Target, a PRC-barrel domain-containing protein: MTTGEAMPSIEAELYELSMPGRLLGKEVLDSRARRIGIVRSIRIAIHPTRSELIVKGAEVEFPVDFAKVDTVGTVVQLNSTVKEAEEIEVHDVIRLQKEVLDDIKSYLGAR

Starting nanobody, numbered sequentially rather than by an antibody scheme: EVQLVESGGGVVQPGGSLRLSCVASRIILSLYSTAWYRQTPGNQRDWLATIRSSGSTNYADSVKGRFTVSRDNAKNTVYLQMNSLRPEDTALYYCRDANRGYWGQGTLVTVSS

Backbone model:
């Protein structure tokens, strides 16, 4: 877990591939027009209920509360900045998207 | 290729107003966010204001209440209305496209007493 060392709630991660407005692999932009990462998954916690995007950034993955999401279109646009985030370069997008795909293959048990 | 062209800079007295324009080619500004930054010699570019695809806006504290960002979708143009200008607003002003992180060449604003 990249957040907190204790888990007072039940958590699950979702790798959403098929819903309208599909999130997986989309670039994430903050409120200063900076590209900060790629959506990896959705994390849902219970007790208390909380939904987050898990964003793969340049060096670290970080959670983004759904309340920060402004719109979902070609990209995920946030209404704020994220403390953990660093701006990524355009060439990082392809690499990070590939890393997300590799993560999915690992979870599915593909060799 | 994407190009961003800023215009509307000039010389103005303190307390004056200017409206800057940022016109884009080969991208649709209303689908993304566009931000205004400014830079003085020897310093990093400072973020000022953003208009998001939704039309909602964000402002840096230093310009809140004096500057207004807006967008005209038909002209594919983002504006920065600058009121109550101060000498410290003297800078090179840039727009930035969120889609690819492109910068324009900048337009110079000089506020002189």
């Amino acid at each position: 877990m990249t957040t907190g060392e204790a888990m007072p709630s039940i958590e699950a991660e979702l790798y959403e591939l098929s819903m309208p407005g599909r999130l997986l692999g989309k670039e994430v932009l903050d409120s200063r027009a900076r590209r900060i990462g790629i959506v990896r998954s959705i994390r849902i916690a219970i007790h208390p209920t909380r939904s987050e995007l898990i964003v793969k950034g340049a060096e670290v993955e970080f959670p983004v509360d759904f309340a920060k999401v402004d719109t979902v279109g070609t990209v995920v646009q946030l209404n704020s900045t994220v403390k953990e985030a660093e701006e990524i370069e355009v060439h990082d997008v392809i690499r990070l998207q590939k890393e997300v795909l590799d993560d999915i293959k690992s979870y599915l048990g593909a060799r | 290729e994407v190009q961003l062209v800023e215009s509307g800079g000039g010389v103005v007295q303190p307390g004056g107003s200017l409206r800057l324009s940022c016109v884009a080619s080969r991208i649709i500004l209303s689908l993304y966010s566009t931000a205004w930054y400014r830079q003085t010699p020897g310093n990093q570019r400072d973020w000022l204001a953003t208009i998001r695809s939704s039309g909602s806006t964000n402002y840096a504290d230093s310009v809140k209440g004096r500057f207004t960002v807006s967008r005209d979708n038909a002209k594919n143009t983002v504006y920065l209305q600058m009121n109550s200008l101060r000498p410290e607003d003297t800078a090179l002003y840039y727009c930035r496209d969120a889609n690819r992180g492109y910068w324009g060449q900048g337009t110079l604003v000089t506020v002189s007493s």

All structures and effects on binding described here are computed predictions, not measurements.

The first round changes the binder by Thr50Arg/Arg96Tyr/Asn99Gln/Arg100Tyr, and the prediction is that this greatly weakens binding. In the starting design, Thr50 in CDR2 rests against target Ser31 and hydrogen-bonds to its backbone, while Arg96 in CDR3 forms a salt bridge with target Glu87. The variant has no reliable placement on the target. A long arginine may not fit where threonine sits, but no single change can be blamed. The starting design remains the baseline.

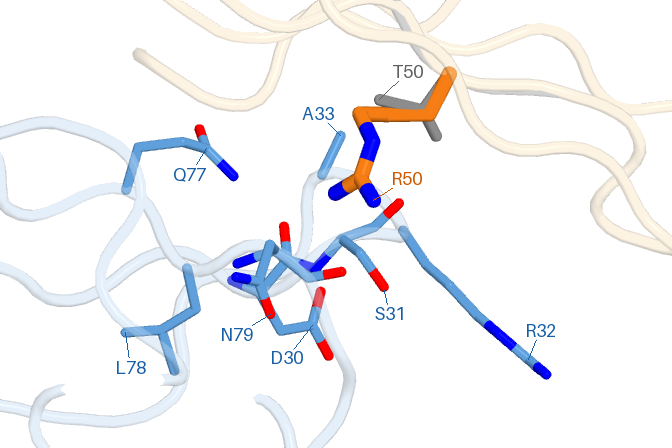
Thr50Arg overlaid on the baseline pose near target Ser31, Arg32 and Ala33, with the old side chain gray, the new one orange and target residues blue. Dashes in these pictures mark polar contacts in a single prediction; only those that persist from model to model count as bonds in the text.

The second round tries Leu31Arg in CDR1. Here is what it does to this binder: it raises predicted affinity sharply. Neither leucine nor arginine makes a lasting contact with the target, so the contacts do not explain the gain. Arg31 is carried forward in the new baseline.

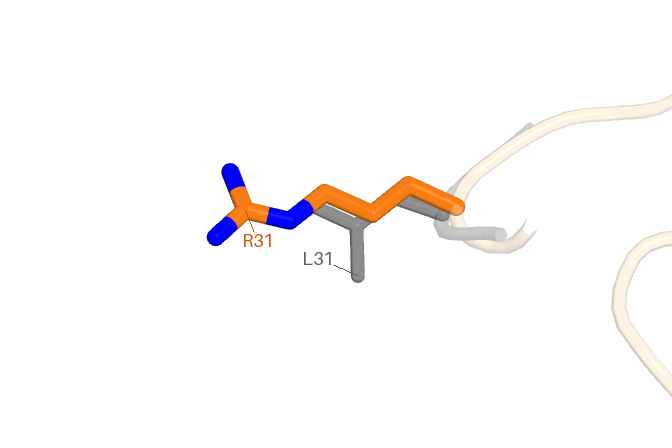
Leu31Arg, with no target residue near enough to be drawn.

In round three, the modelled outcome of Ala98Trp in CDR3 is a less stable complex. Alanine lies against target Ala33, whereas tryptophan spreads over target Glu27, Leu29, Thr74 and Val75 and adds a backbone hydrogen bond to Arg35. Meanwhile, binder Tyr32 trades its contact with target Val75 for one with Thr74. The two aromatic rings may be competing for the valine in this setting, and the change is dropped.

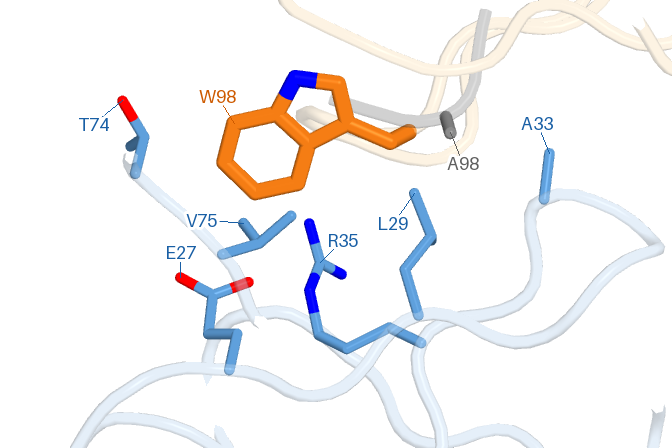
Ala98Trp among target Glu27, Leu29, Ala33, Arg35, Thr74 and Val75.

Predicted affinity after round four's Ser33Gly/Thr50Ser/Asn58Tyr/Arg100Tyr is much reduced. In the baseline, binder Ser33 hydrogen-bonds to target Gln77, and binder Thr50 and Asn58 both lean on target Ser31. Replacing binder Arg100 removes a positive charge close to target Arg35, which might be expected to help, but any such relief appears to be outweighed: no dependable binding mode emerges.

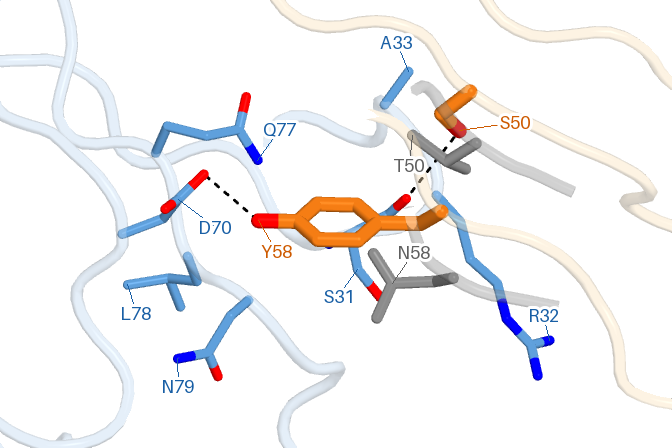
Asn58Tyr and Thr50Ser near target Ser31, Arg32, Gln77 and Asn79.

Round five takes Asn58Tyr alone, and the expectation is that it weakens binding severely. Besides touching target Ser31, this CDR2 asparagine hydrogen-bonds to the backbone of target Asn79. With tyrosine, the binder's position becomes uncertain, perhaps because a large ring cannot reproduce the short reach of an amide. This change could be enough to account for the previous round's loss.

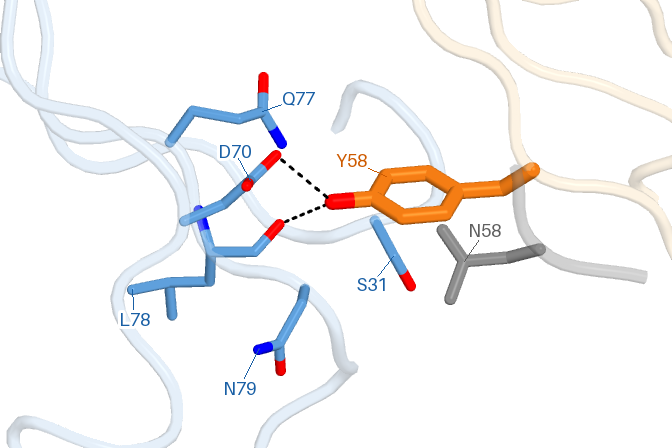
Asn58Tyr beside target Ser31, Leu78 and Asn79.

Round six brings Arg52Leu in CDR2, which lowers the binder's computed affinity. Arginine lies across target Asp70, Gln77 and Asn79 and forms a salt bridge with the aspartate. Leucine touches the same residues but cannot pair with a charge, and binder Asn58 also loses its contact with target Ser31. Covering this polar patch seems to be worth less without a complementary charge, and Arg52 stays.

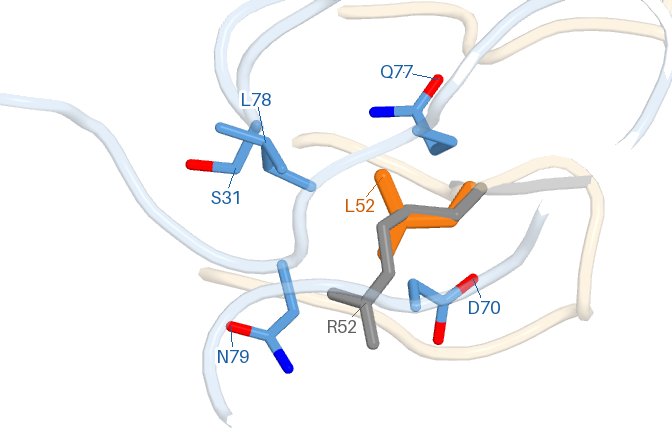
Arg52Leu facing target Asp70, Gln77 and Asn79.

The predicted outcome of Ser53Asp/Arg96Gly/Asn99Thr/Arg100Pro, in round seven, is a strongly destabilized complex. The variant has no well-defined bound arrangement. It gives up the arginine that pairs with target Glu87, and its glycine and proline may reshape CDR3, whose backbone hydrogen-bonds to target Arg35 in the baseline. The aspartate also adds negative charge to the loop facing target Asp70. These possible causes cannot be separated.

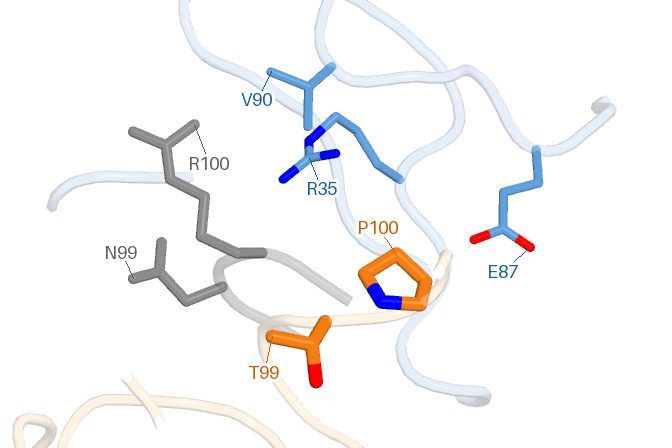
Arg100Pro and Asn99Thr overlaid on the baseline pose near target Arg35, Glu87 and Val90.

After Ser33Pro/Arg96Pro/Ala98Trp/Asn99Thr in round eight, modelled affinity is improved. Binder Pro33 exchanges serine's hydrogen bond to target Gln77 for packing against target Leu29, Ala33 and Gln77. Binder Trp98 covers target Leu29, Arg35 and Val75, and both it and Thr99 make backbone hydrogen bonds to that arginine. Elsewhere, binder Arg31 and Ser53 gain backbone hydrogen bonds to target Gln77, and binder Tyr32 reaches target Thr74 while keeping Val75. The salt bridge to target Glu87 is lost, as is the contact of binder Asn58 with target Ser31.

The tryptophan that was unfavorable alone thus belongs to a favorable combination, possibly because the prolines shape the loops so that both aromatic rings can share the valine. No one change can take the credit, and all four enter the baseline.

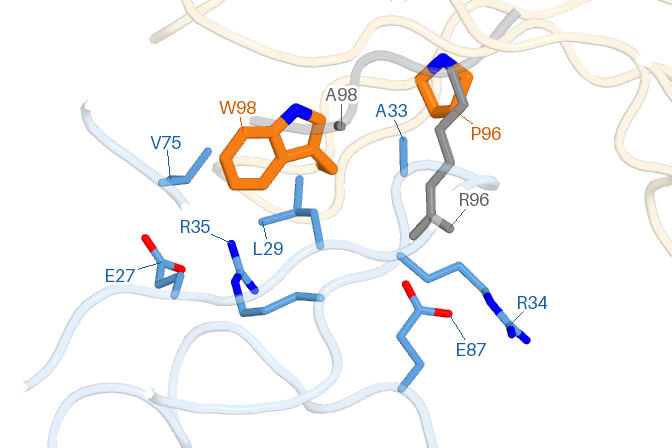
Ala98Trp and Arg96Pro with target Leu29, Arg35, Val75 and Glu87.

For round nine's Arg31Tyr/Tyr32Met/Ser54Asp/Thr99Gly, the prediction is much weaker binding. No trustworthy complex is obtained, so any explanation rests on the old contacts. Methionine removes the ring that lies on target Thr74 and Val75. Binder Ser54 hydrogen-bonds to target Asp70, and an aspartate in its place would probably repel that partner.

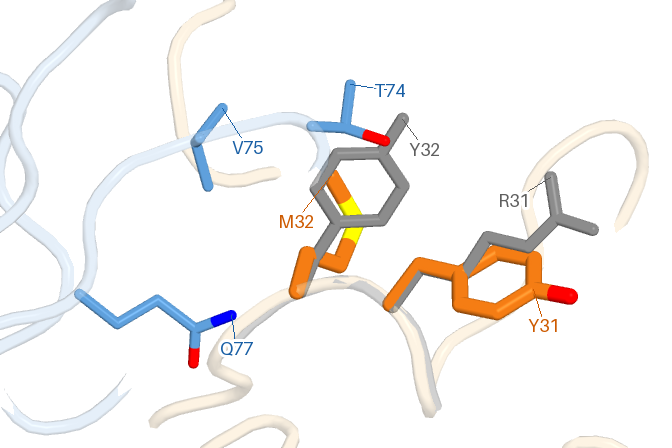
Arg31Tyr and Tyr32Met overlaid on the baseline pose by target Thr74, Val75 and Gln77.

Here is what Tyr32Glu/Thr50Lys/Thr99Ile/Arg100Val does in round ten: it lowers predicted affinity steeply. The binder finds no clear seat on the target. In the baseline arrangement, glutamate would bring a charge against the nonpolar side chain of target Val75, and lysine would have to fit the threonine's place beside target Ser31. Either could be costly, since burying a charge without a partner strips away its water for little return.

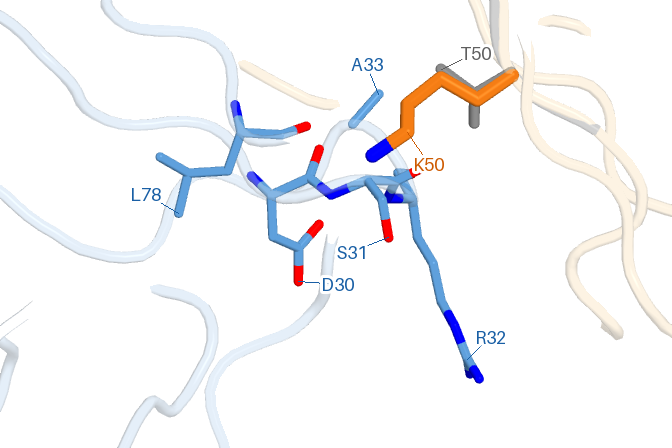
Thr50Lys overlaid on the baseline pose near target Asp30, Ser31 and Arg32.

In round eleven, the computed outcome of Arg31Lys/Arg52Lys/Ser53Ala/Thr99Ile is a destabilized complex. Binder Lys52 preserves the salt bridge with target Asp70 but no longer touches Asn79, and binder Ile99 keeps the backbone bond to target Arg35. The hydrogen bonds from positions 31 and 53 to target Gln77 disappear, and binder Tyr32 slips off target Val75. Conserving the charges is apparently not enough to conserve the fit.

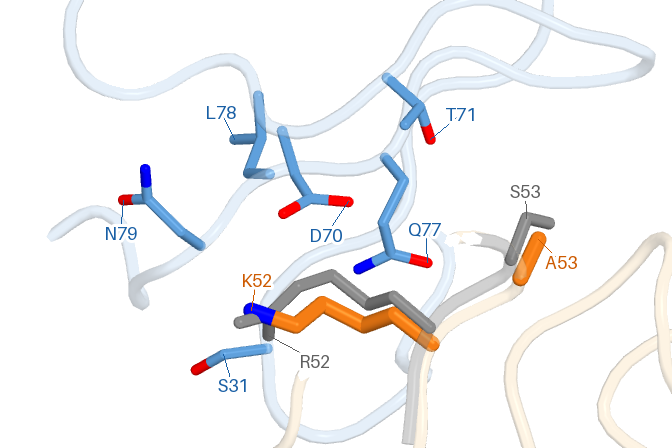
Arg52Lys and Ser53Ala opposite target Asp70, Thr71, Gln77 and Asn79.

Expected affinity after round twelve's Arg31Ser/Tyr32Asp/Ala35Leu/Ser54Asn is greatly reduced. The variant's contacts cannot be assigned with confidence. Aspartate is a poor chemical substitute for the tyrosine on target Thr74 and Val75. Binder Ala35 only grazes target Arg32 and Ala33, but that need not mean there is room for leucine, so crowding may contribute as well.

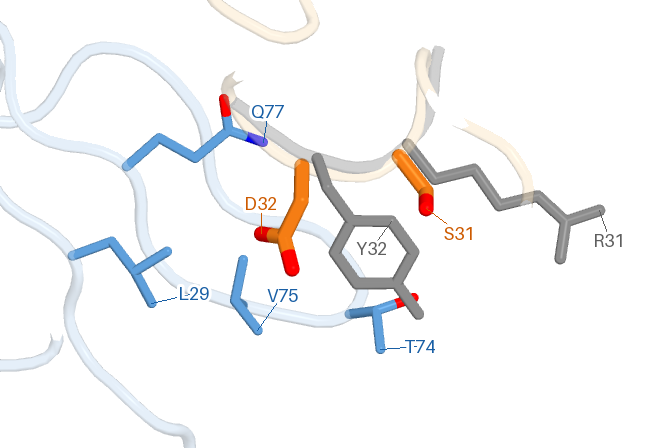
Tyr32Asp and Arg31Ser overlaid on the baseline pose near target Leu29, Thr74, Val75 and Gln77.

Round thirteen makes Tyr32Phe/Arg52Leu/Ser53Asn/Ser56Arg, and the prediction is that this weakens binding. Binder Arg56 takes over the salt bridge to target Asp70 that position 52 gives up. However, binder Phe32 touches target Thr74 without Val75, and binder Asn53 bonds to target Thr71 instead of Gln77. The hydrogen bonds from binder Arg31 to target Gln77 and from binder Asn58 to target Asn79 also go. Relocating the charge does not seem to make up for these losses.

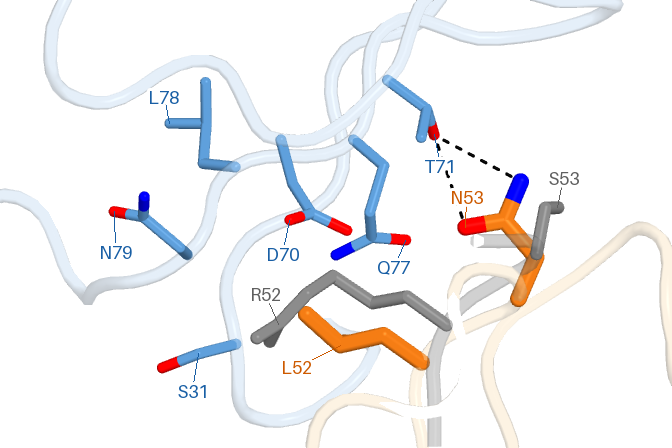
Arg52Leu and Ser53Asn with target Asp70, Thr71, Gln77 and Asn79.

Round fourteen tries Tyr32Pro, which lowers the binder's modelled affinity by a wide margin. Proline keeps none of tyrosine's packing on target Thr74 and Val75, and the binder shifts on the target. Its neighbors suffer too: Arg31 loses its bond to target Gln77, and Pro33 leaves target Ala33 and Gln77. Both the missing aromatic ring and the constraint of consecutive prolines may disturb CDR1.

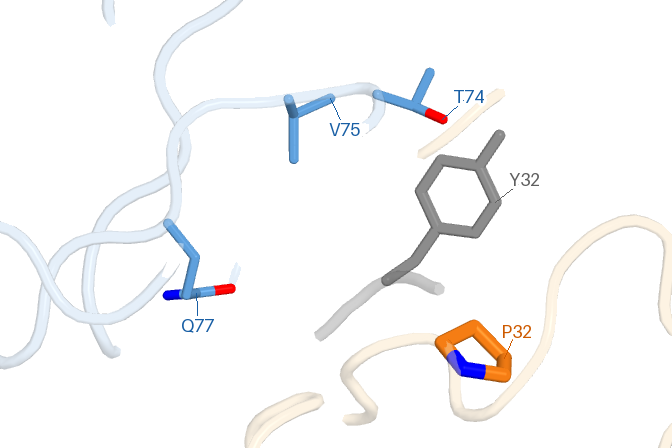
Tyr32Pro beside target Thr74, Val75 and Gln77.

The predicted outcome of round fifteen's Pro33Glu/Arg52Thr/Trp98Ala/Arg100Thr is a far less stable complex. These changes remove the proline and tryptophan that meet over target Leu29, together with the arginine paired with target Asp70. No convincing bound structure remains, plausibly because the nonpolar and charged parts of the interface are undermined together.

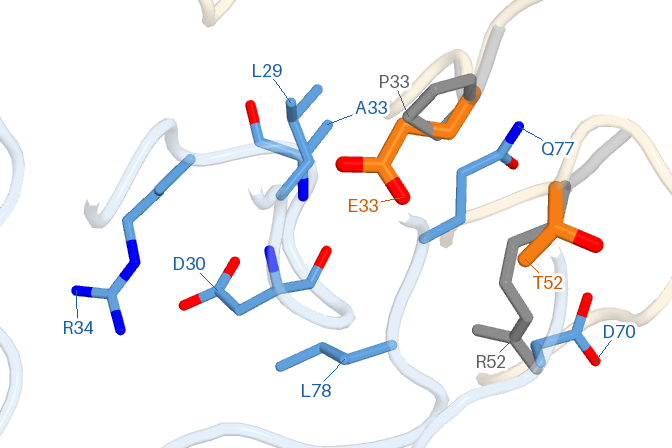
Pro33Glu and Arg52Thr overlaid on the baseline pose among target Leu29, Ala33, Asp70 and Gln77.

After Tyr32Phe/Thr50Gly/Arg52Trp/Ser53Gly in round sixteen, computed affinity is much reduced. The glycines strip CDR2 of small polar side chains that meet target Ser31 and Gln77, and they may loosen the loop. Tryptophan offers target Asp70 bulk in place of a positive charge. With the variant's orientation unresolved, the share of each change is unknown.

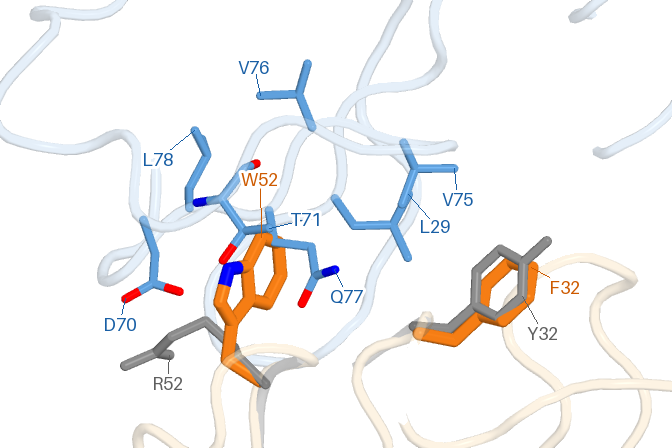
Arg52Trp and Tyr32Phe overlaid on the baseline pose near target Asp70, Thr71, Val75 and Gln77.

Round seventeen takes Tyr32Asp alone, and the expectation is that binding weakens greatly. The binder can no longer be placed reliably. A short, strongly hydrated carboxylate is unlikely to cover target Thr74 and Val75 as tyrosine does. Taken with the proline result, this suggests that the position needs a broad packing surface.

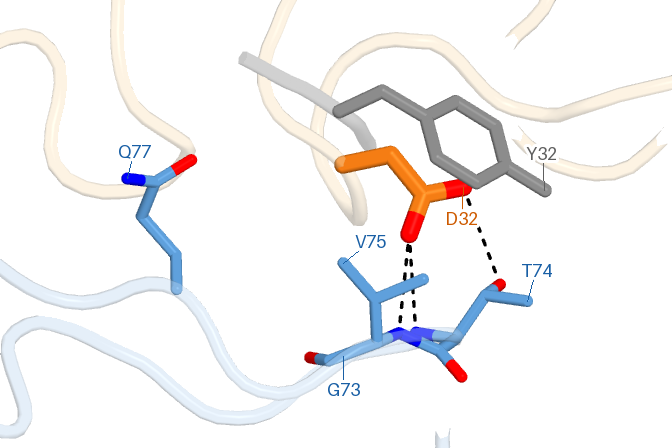
Tyr32Asp next to target Gly73, Thr74, Val75 and Gln77.

Here is what Pro33Gly does in round eighteen: it lowers predicted affinity sharply. Proline's ring nestles against target Leu29, Ala33 and Gln77, whereas the glycine variant has no settled binding mode. Glycine removes that ring and frees the backbone, so lost packing, lost rigidity or both could be responsible. Pro33 stays.

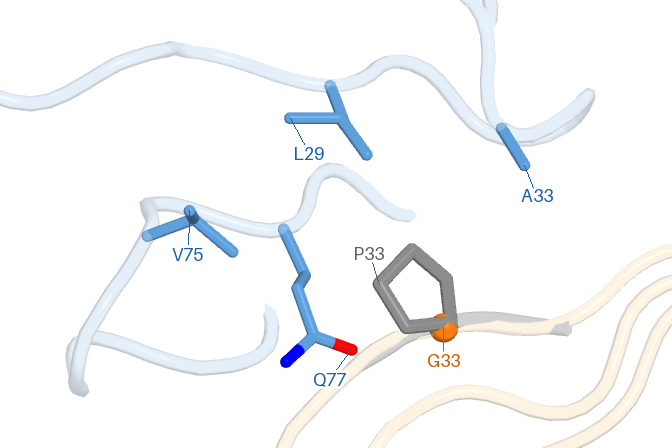
Pro33Gly overlaid on the baseline pose among target Leu29, Ala33, Val75 and Gln77.

The best design overall is the baseline from round eight, which carries Leu31Arg/Ser33Pro/Arg96Pro/Ala98Trp/Asn99Thr and is predicted, with a well-defined interface, to bind far better than the start.

Its sequence: EVQLVESGGGVVQPGGSLRLSCVASRIILSRYPTAWYRQTPGNQRDWLATIRSSGSTNYADSVKGRFTVSRDNAKNTVYLQMNSLRPEDTALYYCPDWTRGYWGQGTLVTVSS

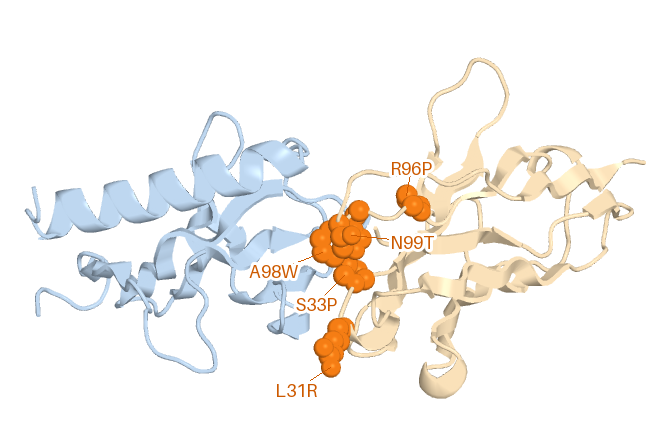
The whole final complex, with the target pale blue, the binder pale orange and side chains that differ from the start as orange spheres.

Against this target, the predictions favor a binder that covers Leu29, Ala33, Thr74 and Val75 with rings: tyrosine at binder position 32, proline at 33 and tryptophan at 98, the last supported only alongside its companion changes. They also favor arginine at 31, although contacts do not explain its initial benefit. Position 99 holds target Arg35 through the backbone, a bond that asparagine, threonine and isoleucine can all make, while the salt bridge from position 96 can be given up in a suitable combination.

On the polar side, the predictions favor binder Arg52 paired with target Asp70, with serines at 54 and 56 bonding to the same aspartate and a serine at 53 bonding to target Gln77. Compact polar residues, binder Thr50 and Asn58, suit the target backbone at Ser31 and Asn79. Framework Tyr37 and Trp47, never varied here, hold target Arg32. The clearest changes to avoid are aspartate or proline at 32, glycine at 33, leucine at 52 and tyrosine at 58. Long positive side chains at 50 and acidic ones near target Asp70 also look unfavorable, though that evidence comes only from combined changes.